# An antibody Fv against a LysM domain protein

Target, a LysM peptidoglycan-binding domain-containing protein from Bacillota: MEYLIYRVRKGENAEDVARKTGVAARRICALNNCREEQIEEGVRLLIAQAEGREYVVRPFDSLSSVARRFNVSEKHILENNALTSPTLFIGQKLYV

Starting Fv: VH: EVQLQQSGAELVKPGASVKLSCTASGFTITDYNIHWVKQRPEKGLEWIGRIDPEDGDTKYDPKFQDKATITADTSSNTAYLQLSSLTSEDTAVYYCAGRQVLNFEYWGQGTTLTVSS VL: DIQMTQSPASLSASVGETVTITCRASGNINESLAWYQQKQGKSPQLLVYNADILEDGVPSRFSGSGSGTQYSLKINSLQPEDFGSYYCQHYSGKSWTFGGGTKLEIK

The predicted pose of the binder on its target:
């Protein structure tokens, strides 16, 4: 695990922090023993980033195409990134 | 070792100003919000205000808005509390406290300020 | 502005007793509440945060509870080292608000 201190920026909510750090909002809250509504500007959060190669989701990516590209299982990507759905968003950060 | 070390006791006359310091060791103050707390004898804890050392943003309790000025110097890893126009009501112990996340916080040892004519 | 009303202001109890200290917030604070212990001449020490989460190293005889506007700190089976002052604290974003405190004295 790679750890960092993330300072919440103006206008950011939990989902914004999750997208920028590549860590699901529920994992961030679990590690910091906080609720999503407590994530406000200026709050510092301990972020535990998954190990592996960083990949930013591109247009037309699917979970299966990313898994194939990096020679890993779809299950590995879901678990390593704490994803509850196979749906990927363009610009989403993954650790593969 | 992580700690907040506060400056020593102060004895000052009414009407003067004083600047109290709070130096972090073992961590970088820009990783924390720094709060100042007042405690008079036989009184509870009173929040004075807070600074975010990263951008210098401050917020004060309205009671201290015209009394206190909080600053930080990141190059010396130190936060400051300046108190102006001192009166006997300012006689107290002053604490600094750093909070990074909800359960990561450190308190300084306190600085006793005595305002006496 | 949220105000915290802490009661009782003072409390006498014997070793081995169970005591409860309460805080009432002037509005819903969504469990953003901490409890501190302060011994004479020392800095405050965090006991509980987010209403019911015990700080590491705090004995399990301490417990916090509550929601909305009503919160409590319970100390089971008081020990000699538990005597001192206790404070609740509401925290939000950039600010803190302390309750008035409770002085817990040995009977």
């Amino acid at each position: 695990m790679e750890y960092l201190i993330y300072r919440v920026r103006k206008g950011e909510n939990a989902e914004d922090v999750a997208r920028k750090t590549g860590v699901a909002a529920r994992r961030i809250c679990a590690l910091n023993n906080c609720r999503e509504e407590q994530i406000e500007e200026g709050v510092r959060l301990l972020i535990a980033q998954a190990e592996g190669r960083e990949y930013v989701v591109r247009p037309f990516d699917s979970l299966s195409s990313v898994a194939r590209r990096f020679n890993v299982s779809e299950k590995h990507i879901l678990e390593n990134n704490a994803l509850t759905s196979p749906t990927l968003f363009i610009g989403q950060k993954l650790y593969v | 070792e992580v700690q907040l070390q506060q400056s020593g006791a102060e004895l000052v006359k009414p009407g003067a100003s004083v600047k109290l310091s709070c130096t972090a060791s073992g961590f970088t103050i820009t990783d924390y919000n720094i709060h100042w707390v007042k405690q008079r004898p036989e009184k509870g804890l009173e929040w004075i205000g807070r600074i975010d050392p990263e951008d210098g943003d401050t917020k004060y309790d309205p009671k201290f808005q015209d009394k206190a000025t909080i600053t930080a110097d990141t190059s010396s890893n130190t936060a400051y509390l300046q108190l102006s126009s001192l009166t006997s009501e300012d006689t107290a112990v002053y604490y600094c406290a750093g909070r990074q996340v909800l359960n990561f916080e450190y308190w300084g040892q306190g600085t006793t300020l005595t305002v006496s004519s | 502005d949220i105000q915290m009303t802490q009661s009782p202001a003072s409390l006498s109890a014997s070793v081995g007793e169970t005591v409860t200290i309460t805080c009432r917030a002037s509005g819903n604070i969504n469990e953003s509440l901490a409890w501190y212990q302060q011994k004479q001449g020392k800095s405050p020490q965090l006991l509980v945060y987010n209403a019911d989460i015990l700080e590491d190293g705090v004995p399990s005889r301490f417990s916090g509870s509550g929601s909305g506007t009503q919160y409590s700190l319970k100390i089971n089976s008081l020990q000699p080292e538990d005597f001192g002052s206790y404070y609740c604290q509401h925290y939000s974003g950039k600010s803190w608000t302390f309750g008035g405190g409770t002085k817990l004295e040995i009977k």

The site combines strand residues Arg7 and Gly42 to Leu45, helical Asn32, Glu37 and Gln38, and loop residues Asn33 to Arg35, Glu40 and Glu41. Every structure and binding outcome here is a computed prediction, not a measurement. Binder residues are marked VH or VL and numbered sequentially along each chain, without an antibody numbering scheme; unmarked residues belong to the target.

In the starting model, VH covers the strands. VH Thr30 and VH Asn33 hydrogen-bond to Arg44, VH Asp52 forms salt bridges with Arg7 and Arg44, and CDR-H3 packs against Cys34 and Arg44 to Leu46. VL supplies hydrogen bonds to Asn33, Arg35 and Gln38. Each variant is compared with the reference, the best design up to that point, which is initially the starting Fv.

## The heavy-chain loops around Arg44

In the presence of leucine in place of VH Asn33 and arginine in place of VL Asn30, predicted binding appears diminished. In the reference, the VH Asn33 amide hydrogen-bonds to Arg44 and the Gly42 backbone, while the VL Asn30 backbone bonds to Arg35. Leucine cannot make the amide's bonds, and arginine would bring positive charge near Arg35. Either could matter, but the variant has no reliable docked arrangement to inspect.

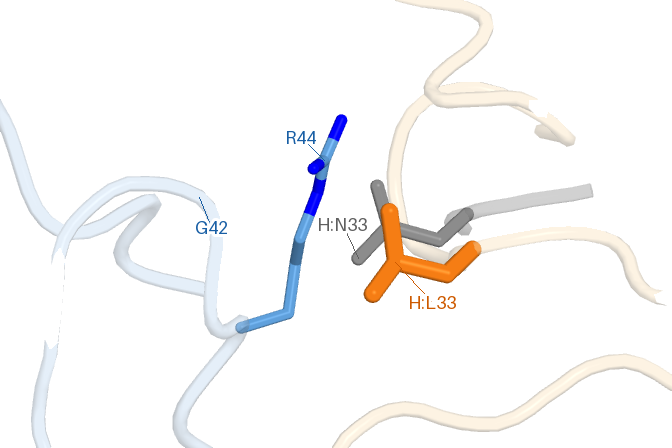
Leucine in place of VH Asn33 near Gly42 and Arg44, with the old side chain gray, the new one orange and target residues blue. Here and below, any dashes link polar atoms that lie close in one sampled model; the text follows the consensus of the predictions, so the two can differ.

If the binder takes asparagine in place of VH Tyr32, its complex is expected to form about as readily. Both side chains only graze Arg44, so the ring seems to contribute little directly. Nearby, packing on Arg44 passes from VH Gln100 to VH Val101. The reference stays.

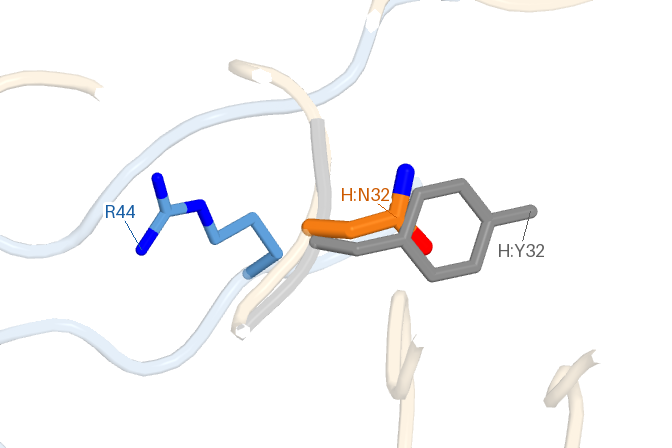
Asparagine in place of VH Tyr32, beside Arg44.

Here is what proline in place of VH Asn33, leucine in place of VH Val101 and glycine in place of VL Lys94 do together: they lower predicted affinity. In the reference, VH Val101 packs on Leu45 and VL Lys94 just brushes Glu41. The variant cannot be placed confidently on the target. Proline gives up the bonds to Gly42 and Arg44 and constrains the backbone, a plausible cause, though the three swaps cannot be separated.

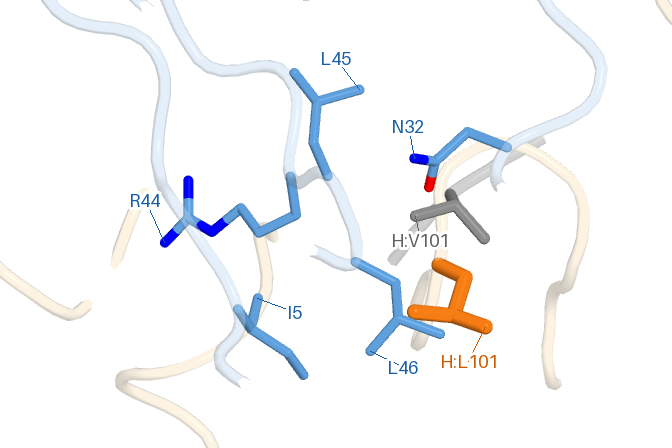
Leucine in place of VH Val101, with Ile5, Asn32, Arg44, Leu45 and Leu46.

Methionine in place of VH Asp31, combined with leucine in place of VH Asn33, hurts modelled binding. The aspartate has only glancing contact with Ile5 and Arg44, and without a dependable model of the complex we cannot say where methionine goes. All the weaker variants so far lack the VH Asn33 amide, which makes it a suspect.

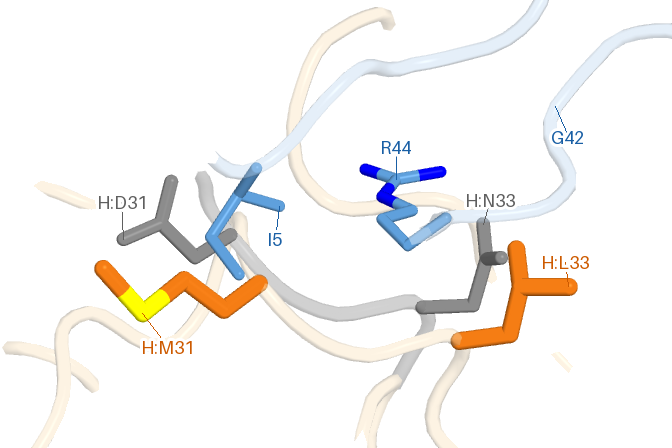
Leucine in place of VH Asn33 and methionine in place of VH Asp31, with Ile5, Gly42 and Arg44.

## The aromatic positions and the light-chain contacts

A variant with methionine in place of VH Asp31 and phenylalanine in place of both VH Tyr32 and VL Tyr49 is predicted to be about level with the reference. Methionine packs on Ile5, a natural hydrophobic partner, and VH Phe32 skims Arg44 as tyrosine does. The framework residue VL Phe49 keeps its ring against Asn33 but loses the hydroxyl's hydrogen bond. None of these swaps is retained from this variant.

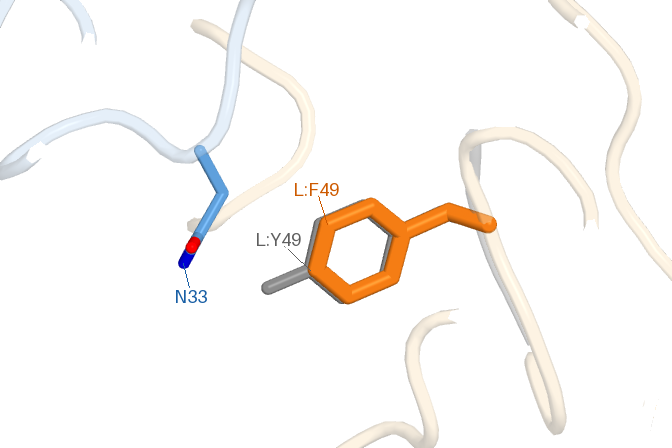
Phenylalanine in place of VL Tyr49, next to Asn33.

With just phenylalanine in place of VH Tyr32 and phenylalanine in place of VL Tyr49, predicted binding rises, and this becomes the reference. Again VH Phe32 hardly meets Arg44, and VL Phe49 packs on Asn33 without a hydrogen bond. That bond appears dispensable, but the contacts do not explain the gain or say which swap provides it. The previous variant differs only by VH Met31, so methionine seems to offset the benefit in this background.

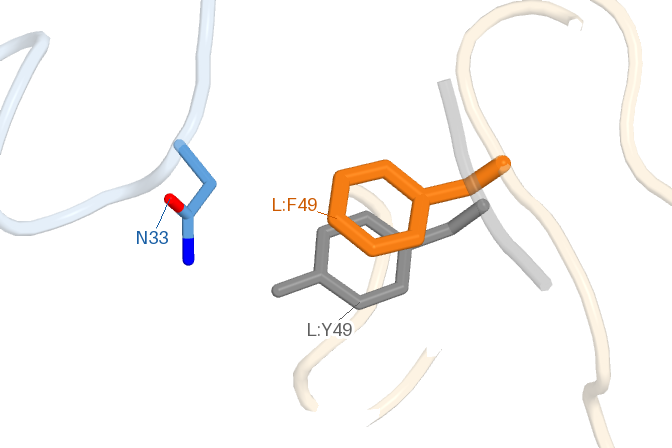
Phenylalanine in place of VL Tyr49, shown with Asn33.

In the presence of methionine in place of VH Asp31, leucine in place of VH Asn33 and asparagine in place of VL Ser32, modelled binding appears weaker. In the current reference, VH Asp31 packs on Ile5 and VL Ser32 lies loosely against Arg35 and Gln38. No convincing complex emerges for the variant. Losing the bonds from VH Asn33 to Gly42 and Arg44 is again a likely explanation.

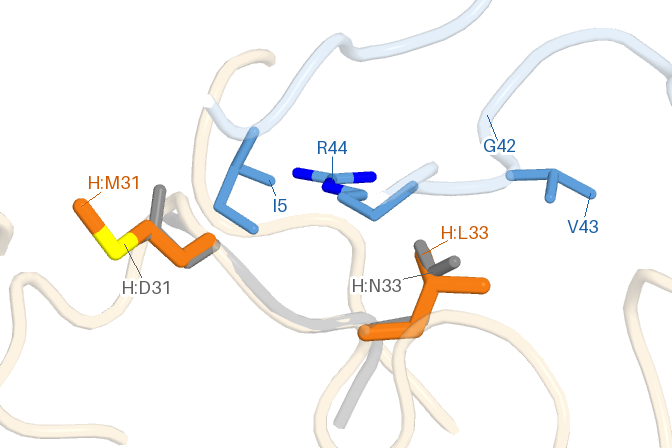
Leucine in place of VH Asn33 and methionine in place of VH Asp31, with Ile5, Gly42, Val43 and Arg44.

If the only swap is asparagine in place of VL Ser32, the complex is predicted to form as readily as before. The longer amide hydrogen-bonds to both Arg35 and Gln38, and elsewhere VH Glu54 gains a salt bridge with Arg7. Serine makes those same hydrogen bonds in the starting model, so asparagine may offer little that is new. The reference keeps serine.

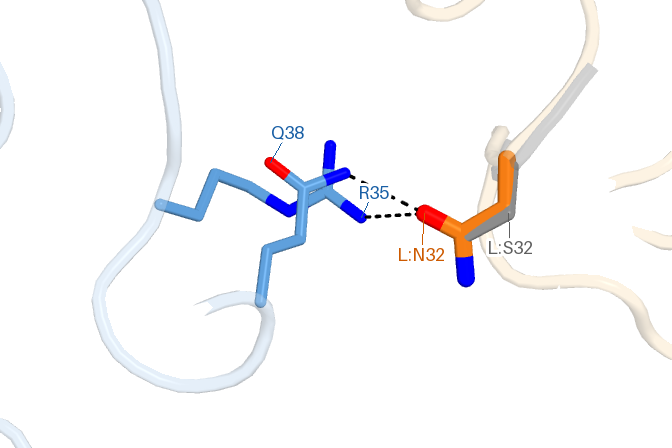
Asparagine in place of VL Ser32, with Arg35 and Gln38.

## CDR-H2 and the stretch from Glu40 to Arg44

Tyrosine in place of VH Pro53 sharply lowers predicted affinity. The proline makes only marginal contact with Arg44, yet the variant has no trustworthy bound position. Proline may hold CDR-H2 in the shape that presents VH Asp52 and VH Asp55 to the target's arginines, or tyrosine may simply be too large here. A residue can matter while scarcely touching the target.

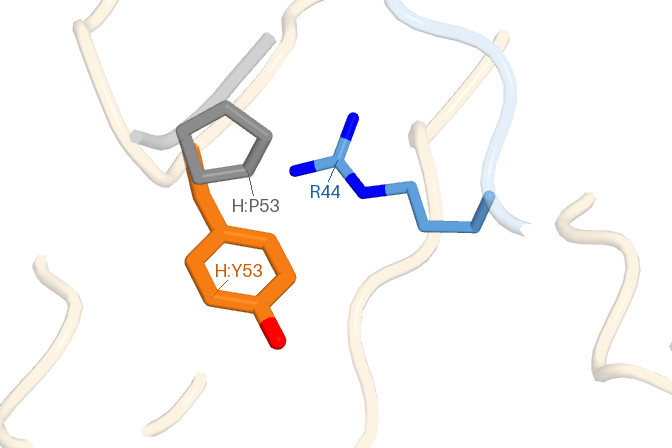
Tyrosine in place of VH Pro53, near Arg44.

Evaluated alone, leucine in place of VH Asn33 hurts predicted binding. The complex again cannot be modelled with confidence, and this time one swap is sufficient. Leucine is close to asparagine in size, so the likely problem is chemical: it leaves the Gly42 backbone and Arg44 without their polar partner. The same reasoning fits the earlier proline variant.

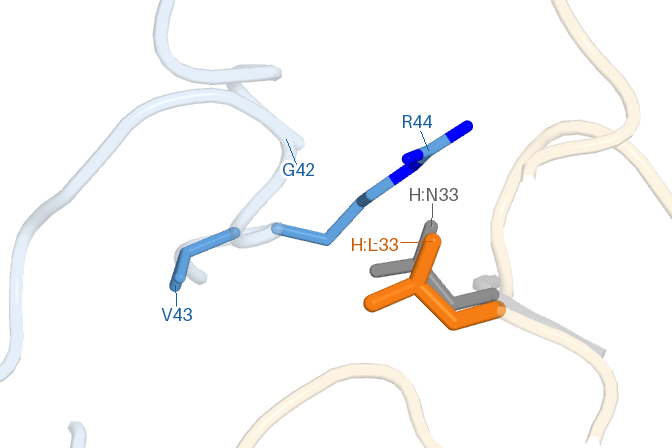
Leucine in place of VH Asn33, with Gly42, Val43 and Arg44.

Next is serine in place of VL Gly93, probably indistinguishable from the reference in modelled affinity. Serine packs against Glu40, which glycine only just reaches, while VH Arg50 comes close to the like-charged Arg44. The two effects may cancel, or both may be small. Glycine stays.

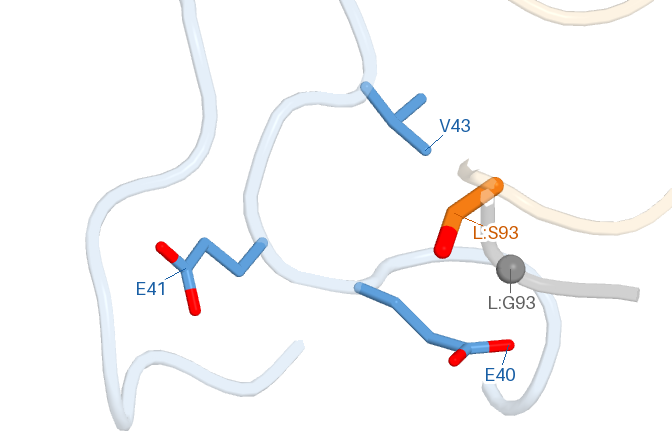
Serine in place of VL Gly93, with Glu40, Glu41 and Val43.

With tyrosine in place of VH Arg50, aspartate in place of VH Glu54 and threonine in place of VH Val101, predicted binding falls. Tyrosine finds no consistent partner, whereas arginine lightly touches Gly42. Aspartate keeps the packing on Arg7 and adds salt bridges to Arg7 and Arg9. Threonine rests on Leu45, giving up valine's contacts with Asn32 and Val43, and VH Gln100 stops packing on Arg44. A polar hydroxyl may suit that spot poorly, although no single swap can be blamed. The extra salt bridges do not rescue the combination.

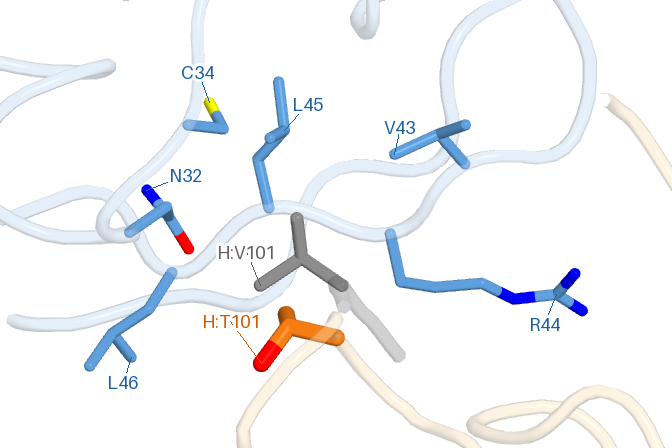
Threonine in place of VH Val101, with Asn32, Cys34 and Val43 to Leu46.

## CDR-H3 and the rim of the interface

In the presence of methionine in place of VH Asp31, glutamine in place of VH Arg99 and tyrosine in place of VL Trp96, predicted binding appears enhanced, and all three are carried forward. Methionine packs on Ile5 just as aspartate does, and the other two positions have no stable target contact before or after. Removing a positive charge might help against an arginine-rich site, or the CDR3 loops might settle differently, but the contacts leave the gain unexplained. Methionine has shown no benefit earlier and cannot be credited on its own.

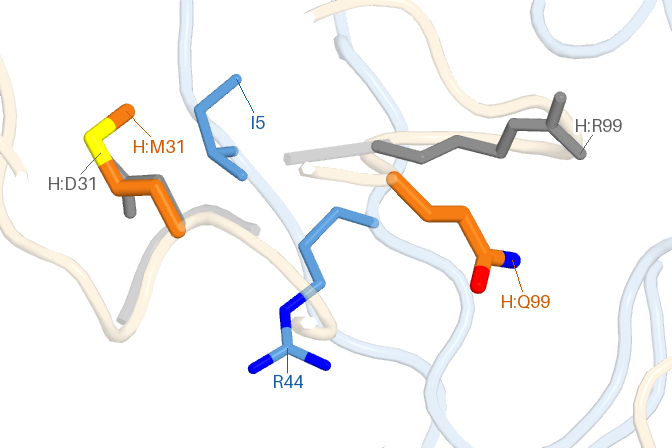
Methionine in place of VH Asp31 and glutamine in place of VH Arg99, with Ile5 and Arg44.

If the binder then takes lysine in place of VH Glu105, its complex is expected to form more readily, making this the new reference. Neither residue contacts the target steadily. The model even loses the packing of VH Met31 on Ile5 and a main-chain hydrogen bond between VH Gln100 and Arg44. The effect is presumably indirect, perhaps through the base of CDR-H3. Since this swap adds positive charge, a simple rule of making the binder less positive does not hold.

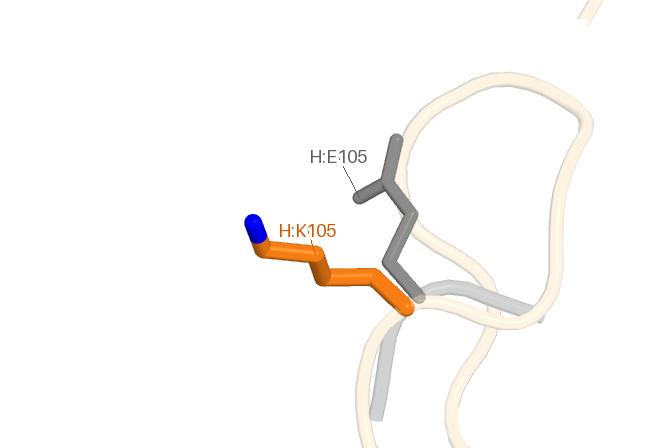
Lysine in place of VH Glu105, with no target residue close enough to draw.

Leucine in place of VH Phe104, asparagine in place of VL Glu31 and asparagine in place of VL Ser32 together leave predicted affinity essentially unchanged. VH position 104 has no lasting target contact with either side chain, and VL position 31 only brushes Arg35 in both forms. VL Ser32 already hydrogen-bonds to Arg35 and Gln38 in this reference, and asparagine reproduces those bonds. The reference stands.

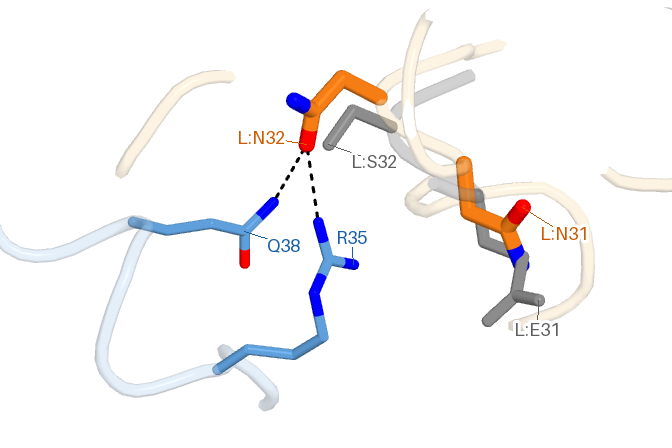
Asparagine in place of both VL Ser32 and VL Glu31, with Arg35 and Gln38.

## The assembled interface

The best design carries VH Met31, VH Phe32, VH Gln99, VH Lys105, VL Phe49 and VL Tyr96. It is predicted to bind far better than the starting Fv, with moderate confidence in the modelled interface.

Its sequence: VH: EVQLQQSGAELVKPGASVKLSCTASGFTITMFNIHWVKQRPEKGLEWIGRIDPEDGDTKYDPKFQDKATITADTSSNTAYLQLSSLTSEDTAVYYCAGQQVLNFKYWGQGTTLTVSS VL: DIQMTQSPASLSASVGETVTITCRASGNINESLAWYQQKQGKSPQLLVFNADILEDGVPSRFSGSGSGTQYSLKINSLQPEDFGSYYCQHYSGKSYTFGGGTKLEIK

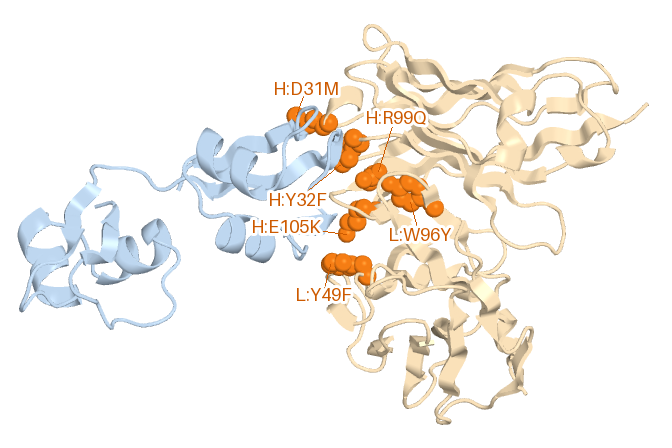
The whole final complex, with the target pale blue, the binder pale orange and side chains that differ from the start as orange spheres.

The predictions favor preserving the polar network on the target's strands. The clearest preference is for asparagine at VH 33, bonding to Gly42 and Arg44. Around it, the VH Thr30 backbone bonds to Arg44, VH Asp52 pairs with both Arg7 and Arg44, and VH Asp55 pairs with Arg7, despite lying near Glu41. Those three are never varied, so their roles rest on the modelled contacts alone. VH Val101 and VH Leu102 supply aliphatic packing against Asn32, Gln38 and Val43.

On the light-chain side, the models favor small polar residues. VL Asn30 bonds to Arg35 and Glu37, serine or asparagine at VL 32 to Arg35 and Gln38, and VL Asn50 to Gln38 and the Asn33 backbone. Asn33 also accepts nonpolar packing from VL Phe49 and VL Ile53.

The predictions argue against leucine at VH 33 and especially tyrosine at VH 53. Proline at VH 33 and replacements for VH Val101 deserve caution, though they appear only in weaker combinations. Added hydrogen bonds and salt bridges bring no net gain in these variants. What the models reward is an intact polar core, together with the phenylalanine pair and changes at the margins, most clearly lysine at VH 105.